# Antibody substitutions against the TonB family C-terminal domain

The target is the TonB family C-terminal domain from Enterobacterales.

Target sequence (residues cited without a prefix): MSGHQGWQSEVHQRIAKTKRYPRAALRYRSTGVSHIKVVLDSRGQVIAASLLNSSGTKILDKEALATISRAAPFPTPPETLLVDGRVEFIAPIVFDTTSI

Starting antibody Fv (heavy chain H:, light chain L:, each numbered sequentially): VH: QVQLKQSDAELVKPGASVKISCKASGYTFDDFYMHWVKQKPEQGLDWIGYIDFDDGDTKYNEKFKDKVTLTADKSSSTASMHLNSLTSEDSAVYFCKRAHNELGYWGQGTTLTVSS VL: DILMTQSHKFMSTSVGDRVSITCKASQDVSFLLAWYQQKPGRSPKVLIYSAKIHYTGVPDRFTGSGSGTDFTLTISNVQSEDLTDYFCQQYFNGPLTFGVGTKLELK

All structures and outcomes here are computed predictions, not measurements.

## Isoleucine in place of H:His100

H:His100, in CDR-H3, rests against the target's Gly56. Can isoleucine do the same job?

Result: The mutant is a poorer predicted binder, so the starting design remains the parent. Isoleucine makes no lasting contact, H:Asp30 loses its backbone hydrogen bond to Lys62, and H:Asp31 stops packing against Tyr28. A flat ring probably fits against glycine better than a branched chain does.

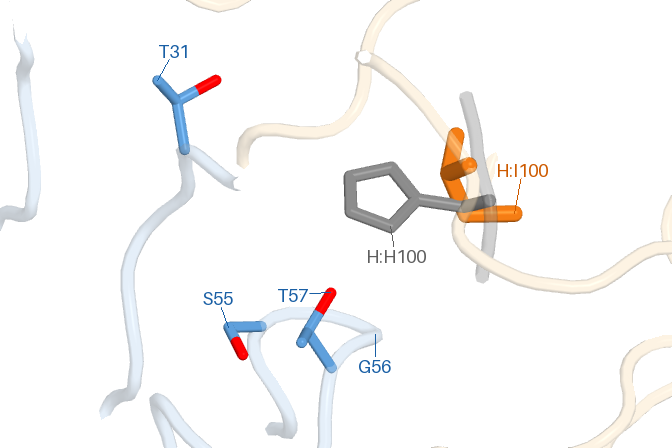
Isoleucine (orange) in place of H:His100 (gray), with target residues Thr31, Ser55, Gly56 and Thr57 in blue. These views use one predicted model apiece and draw its polar contacts as dashes; the text counts only contacts that most of the models share.

## Arginine in place of H:Phe32

H:Phe32, in CDR-H1, lies against Tyr28 and Thr57. What happens with arginine here?

Result: Computed binding goes down sharply, and the parent stays. The antibody can no longer be placed reliably on the target. A flexible, charged side chain likely cannot reproduce the ring's packing.

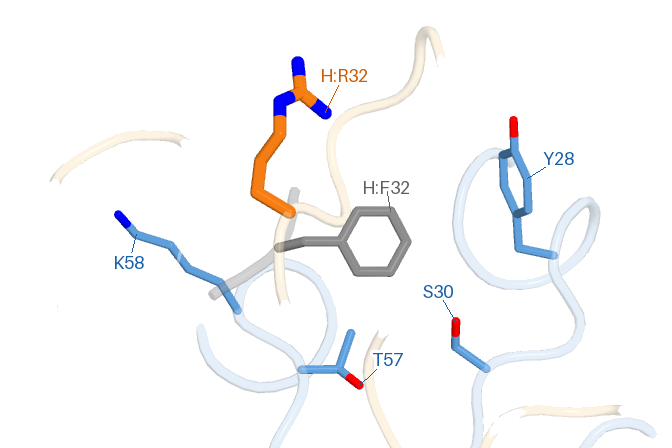
Arginine in place of H:Phe32, with Tyr28, Ser30, Thr57 and Lys58.

## Glutamine in place of L:His54

L:His54, in CDR-L2, has no consistent target contact. Does glutamine make a difference?

Result: The prediction is essentially unchanged, and histidine stays. Glutamine does not engage the target either.

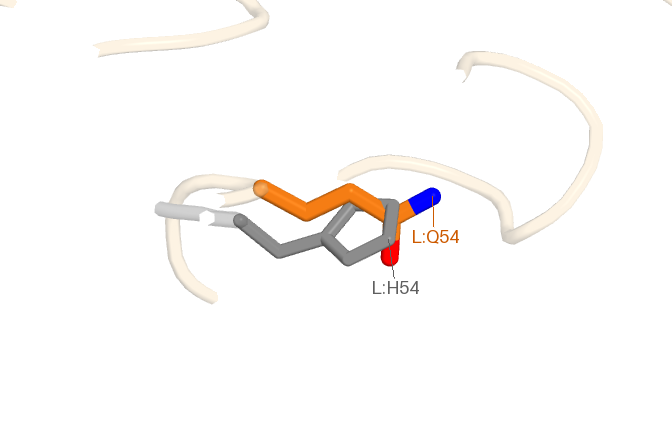
Glutamine in place of L:His54, with no target residue near enough to draw.

## Tyrosine in place of H:Asp31

H:Asp31, in CDR-H1, hydrogen-bonds to Tyr28, touches Tyr28 and Ile59, and bonds backbone to backbone with Lys58 and Ile59. How does tyrosine fare?

Result: The mutant comes out about level and is not kept. Tyrosine retains the packing and backbone bonds and reaches Ala24, but the Tyr28 hydrogen bond goes, as does the bond from H:Asp30 to Lys62. Gains and losses may cancel.

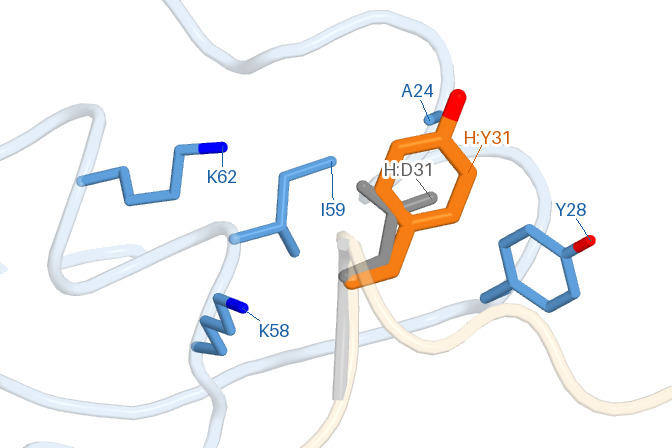
Tyrosine in place of H:Asp31, with Ala24, Tyr28, Lys58, Ile59 and Lys62.

## Threonine in place of L:Gly94

L:Gly94, in CDR-L3, hydrogen-bonds to Asn53 through its backbone. What does a threonine side chain change?

Result: Computed binding goes up, and this mutant becomes the parent. Threonine keeps the backbone bond and adds its own hydrogen bond to Asn53. That small polar addition seems to outweigh the loss of contact between L:Ile53 and Thr98.

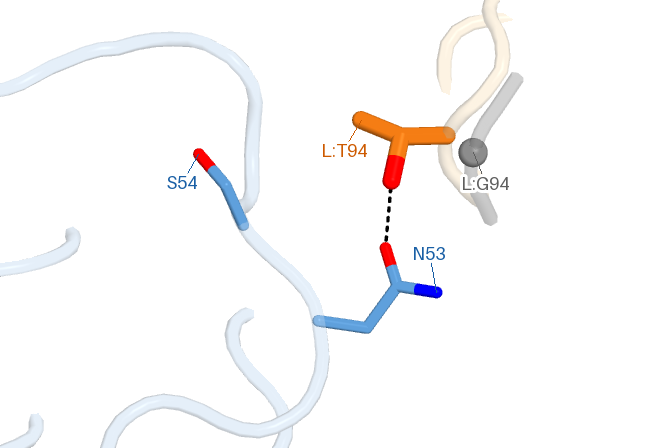
Threonine in place of L:Gly94, with Asn53 and Ser54.

## Alanine in place of H:Asn101, asparagine in place of L:Leu32

H:Asn101, in CDR-H3, grazes Tyr28 and Thr31, while L:Leu32, in CDR-L1, sits against Gly32 and Val33. What if they become alanine and asparagine, respectively?

Result: The mutant is far inferior by the score and is dropped. No dependable complex emerges. Losing leucine's nonpolar contact may be responsible, but neither substitution is tested alone.

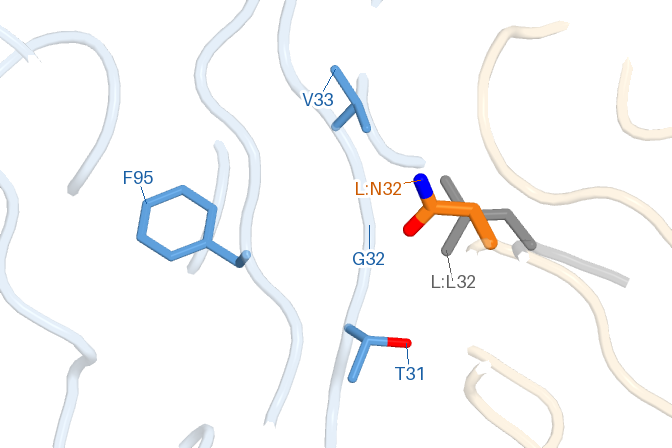
Asparagine in place of L:Leu32, with Thr31, Gly32, Val33 and Phe95.

## Tyrosine in place of L:Thr94

L:Thr94 hydrogen-bonds to Asn53 through both backbone and side chain. Can tyrosine, which also has a hydroxyl, serve here?

Result: It comes out far behind in the prediction, with no trustworthy placement, so threonine stays. Tyrosine's hydroxyl sits at the end of a large ring, probably too bulky for a site that accommodates glycine or threonine.

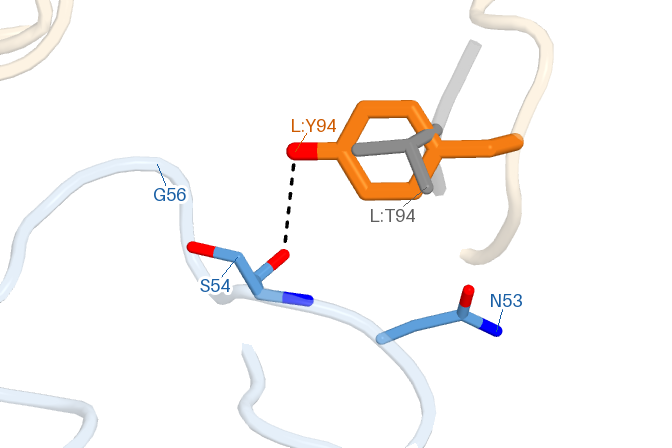
Tyrosine in place of L:Thr94, with Asn53, Ser54 and Gly56.

## Proline in place of H:Leu103

H:Leu103, in CDR-H3, leans on Tyr28. What follows from putting proline there?

Result: The mutant is a better predicted binder and becomes the parent. Proline makes no stable target contact, so the contacts do not explain the gain. Its constrained backbone may favor a useful loop shape.

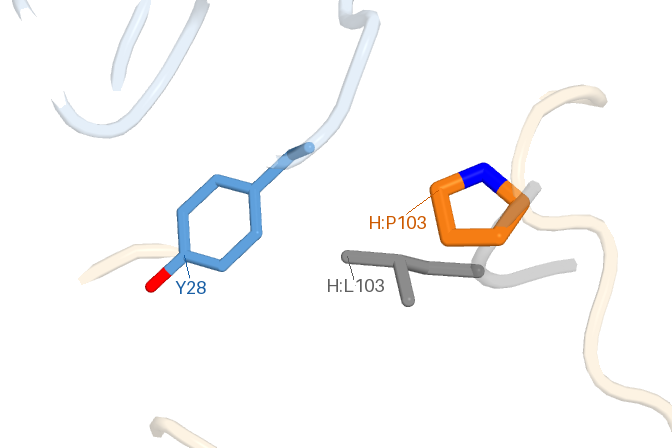
Proline in place of H:Leu103, with Tyr28.

## Leucine in place of L:Phe31

L:Phe31, in CDR-L1, touches Val94 and Asp96. How does the smaller leucine compare?

Result: Computed binding hardly moves, and phenylalanine stays. Leucine gives up these contacts, which suggests that they contribute little.

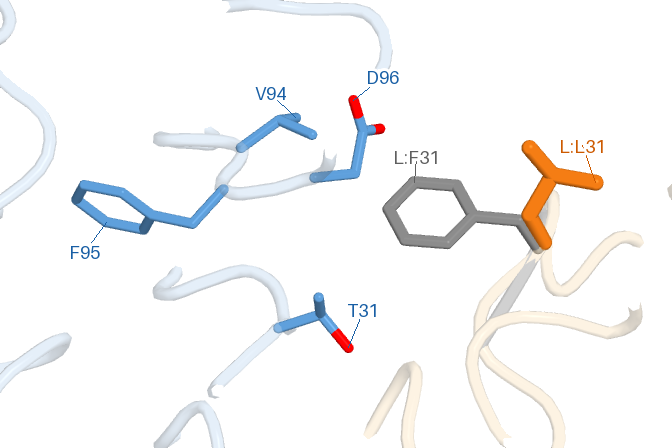
Leucine in place of L:Phe31, with Thr31, Val94, Phe95 and Asp96.

## Lysine in place of H:Tyr33

H:Tyr33, in CDR-H1, lies along Gly56, Thr57, Lys58 and Asp61, and hydrogen-bonds to Asp61. Does lysine suit this site?

Result: This is a much poorer predicted binder, and the parent stands. The mutant's position on the target is uncertain. Lysine could in principle pair with Asp61, but it lacks the ring's broad surface and may repel Lys58.

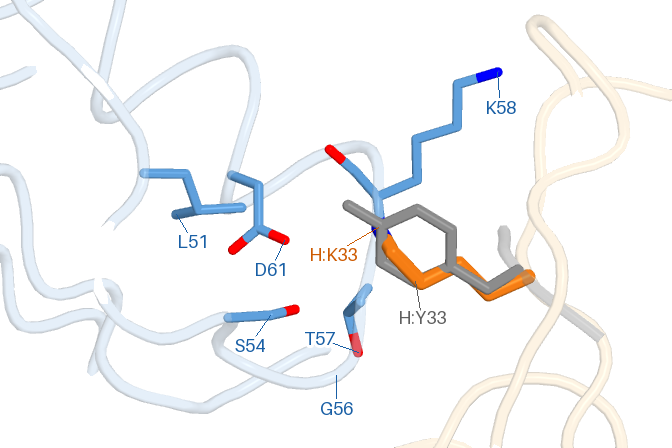
Lysine in place of H:Tyr33, overlaid on the parent's pose, with Gly56, Thr57, Lys58 and Asp61.

## Phenylalanine in place of L:Leu96

L:Leu96, in CDR-L3, makes no regular contact with the target. Does phenylalanine change anything?

Result: Superior by the score, the mutant becomes the parent. The ring meets Gly56, probably filling space that leucine leaves open. Because glycine has no side chain, a flat ring can approach its backbone closely.

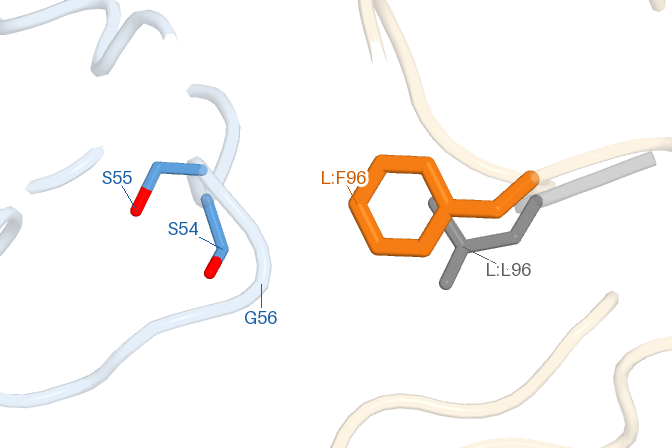
Phenylalanine in place of L:Leu96, with Ser54, Ser55 and Gly56.

## Serine in place of H:Thr28, tyrosine in place of L:Asn93

H:Thr28, in CDR-H1, only brushes the target's Tyr28, while L:Asn93, in CDR-L3, hydrogen-bonds to Asn53. How do serine and tyrosine, respectively, fare together?

Result: The pair comes out ahead in the prediction, and both enter the parent. Serine still only brushes Tyr28. Tyrosine trades the hydrogen bond for packing against His35 and Asn53, and H:His100 picks up contact with Gly56 again. The broader packing may help, but the credit cannot be divided between the substitutions.

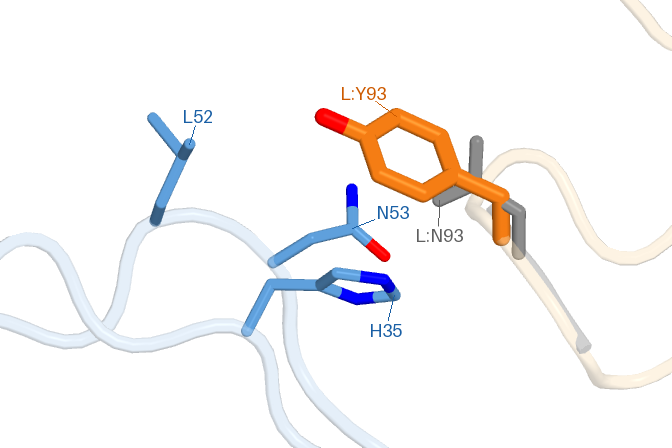
Tyrosine in place of L:Asn93, with His35, Leu52 and Asn53.

## Glutamate in place of H:Asp30

H:Asp30, in CDR-H1, hydrogen-bonds to Lys62 through its backbone. Does glutamate's extra length matter?

Result: Mutant and parent are about even by the score, so aspartate stays. The bond persists, as might be expected of one made by the backbone.

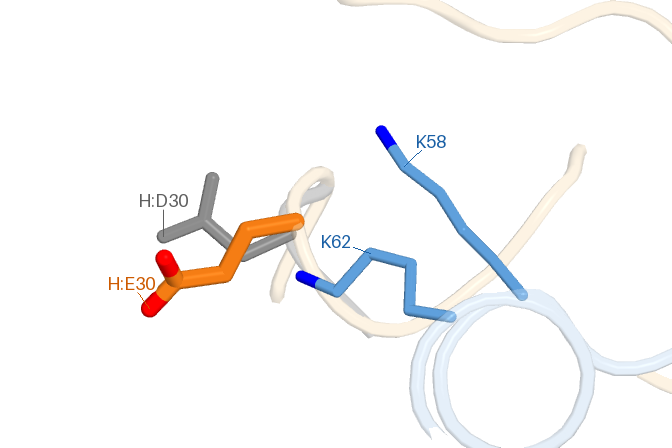
Glutamate in place of H:Asp30, with Lys58 and Lys62.

## Isoleucine in place of H:Glu102

H:Glu102, in CDR-H3, rests along Tyr28, Arg29 and Ser30. What does nonpolar isoleucine do here?

Result: Predicted binding is much the same, and the parent is retained. Isoleucine only skims those residues, so neither the charge nor close packing appears essential.

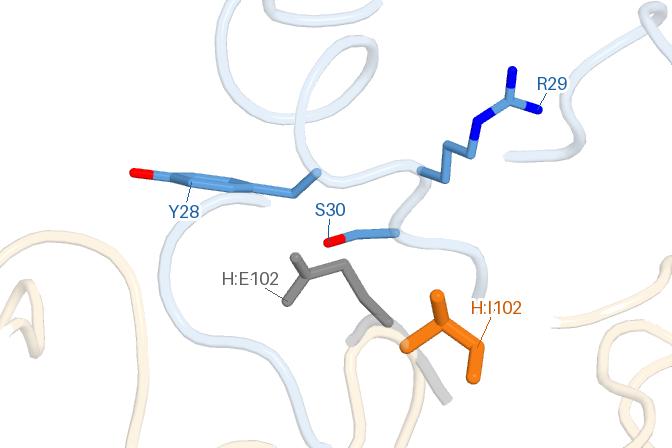
Isoleucine in place of H:Glu102, with Tyr28, Arg29 and Ser30.

## Tyrosine in place of H:Phe32

H:Phe32 still lies against Tyr28 and Thr57. What is the effect of tyrosine, which keeps the ring and adds a hydroxyl?

Result: Computed binding goes down, and phenylalanine stays. Tyrosine makes only glancing contact with Tyr28 and Lys58. H:Phe29 loses its backbone bond to Lys58, and H:Asp31 loses its hydrogen bond and packing with Tyr28. Together with the arginine mutant, this suggests a snug site that resists longer, more polar side chains.

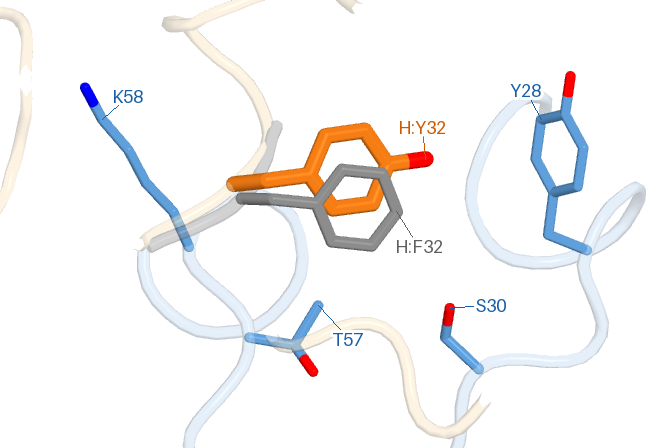
Tyrosine in place of H:Phe32, with Tyr28, Ser30, Thr57 and Lys58.

## Tyrosine in place of H:Asp30

H:Asp30 meets Lys62 through a backbone hydrogen bond. What if its acidic side chain gives way to tyrosine's ring?

Result: The prediction is roughly a tie, and the parent stays. Tyrosine keeps the bond and also lies against Lys62, while H:His100 loses contact with Gly56. As with glutamate, the side chain seems to matter little.

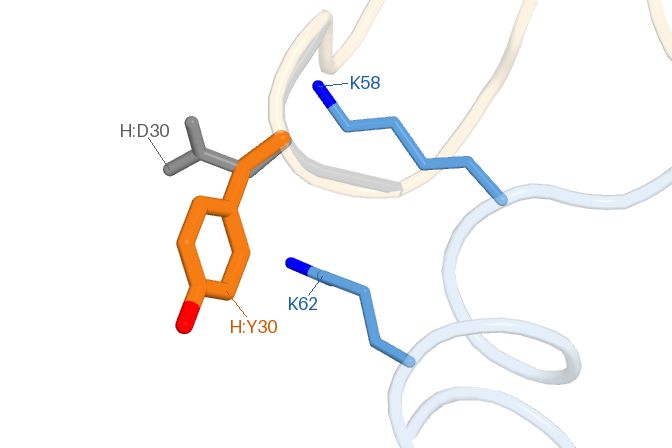
Tyrosine in place of H:Asp30, with Lys58 and Lys62.

## Tyrosine in place of L:His54

In the current parent, L:His54 just grazes Arg29. How does the larger tyrosine compare?

Result: Computed binding stays about level, and the substitution is not kept. Tyrosine finds no lasting contact, and H:His100 loses its contact with Gly56. Like the glutamate-sized glutamine tried earlier, it probably sits outside the working interface.

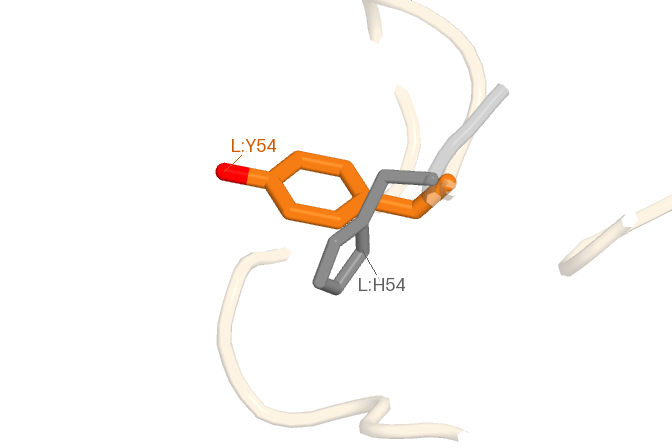
Tyrosine in place of L:His54, with no target residue near enough to draw.

## The resulting design

The best design carries serine in place of H:Thr28, proline in place of H:Leu103, tyrosine in place of L:Asn93, threonine in place of L:Gly94 and phenylalanine in place of L:Leu96. It is a far better predicted binder than the starting antibody, and its interface is modelled with confidence.

Final sequence: VH: QVQLKQSDAELVKPGASVKISCKASGYSFDDFYMHWVKQKPEQGLDWIGYIDFDDGDTKYNEKFKDKVTLTADKSSSTASMHLNSLTSEDSAVYFCKRAHNEPGYWGQGTTLTVSS VL: DILMTQSHKFMSTSVGDRVSITCKASQDVSFLLAWYQQKPGRSPKVLIYSAKIHYTGVPDRFTGSGSGTDFTLTISNVQSEDLTDYFCQQYFYTPFTFGVGTKLELK

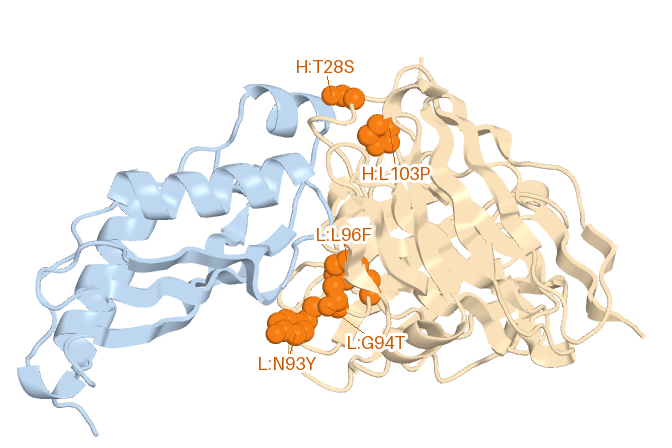
The final complex, with the target pale blue, the antibody pale orange and the substituted side chains as orange spheres.

## What this target wants from a binder

The predictions favor a grip centered on the target's stretch from Asn53 to Lys62. In the heavy chain, they prefer rings: phenylalanine at H:32 against Tyr28 and Thr57, tyrosine at H:33 reaching Asp61, and histidine at H:100 beside Gly56. H:Asp52 and H:Asp54 form salt bridges with Lys58 in both the starting and final models, though no mutant tests them.

In CDR-L3, they favor small, polar threonine at L:94 for Asn53 and phenylalanine at L:96 against Ser55 and Gly56. Tyrosine at L:93 is supported only together with serine at H:28. Proline at H:103 is favored without any lasting target contact. H:30, H:31, H:102, L:31 and L:54 tolerate the substitutions tried but gain nothing from them.

The predictions argue against arginine or even tyrosine at H:32, lysine at H:33, isoleucine at H:100, a bulky ring at L:94, and the combination of alanine at H:101 with asparagine at L:32.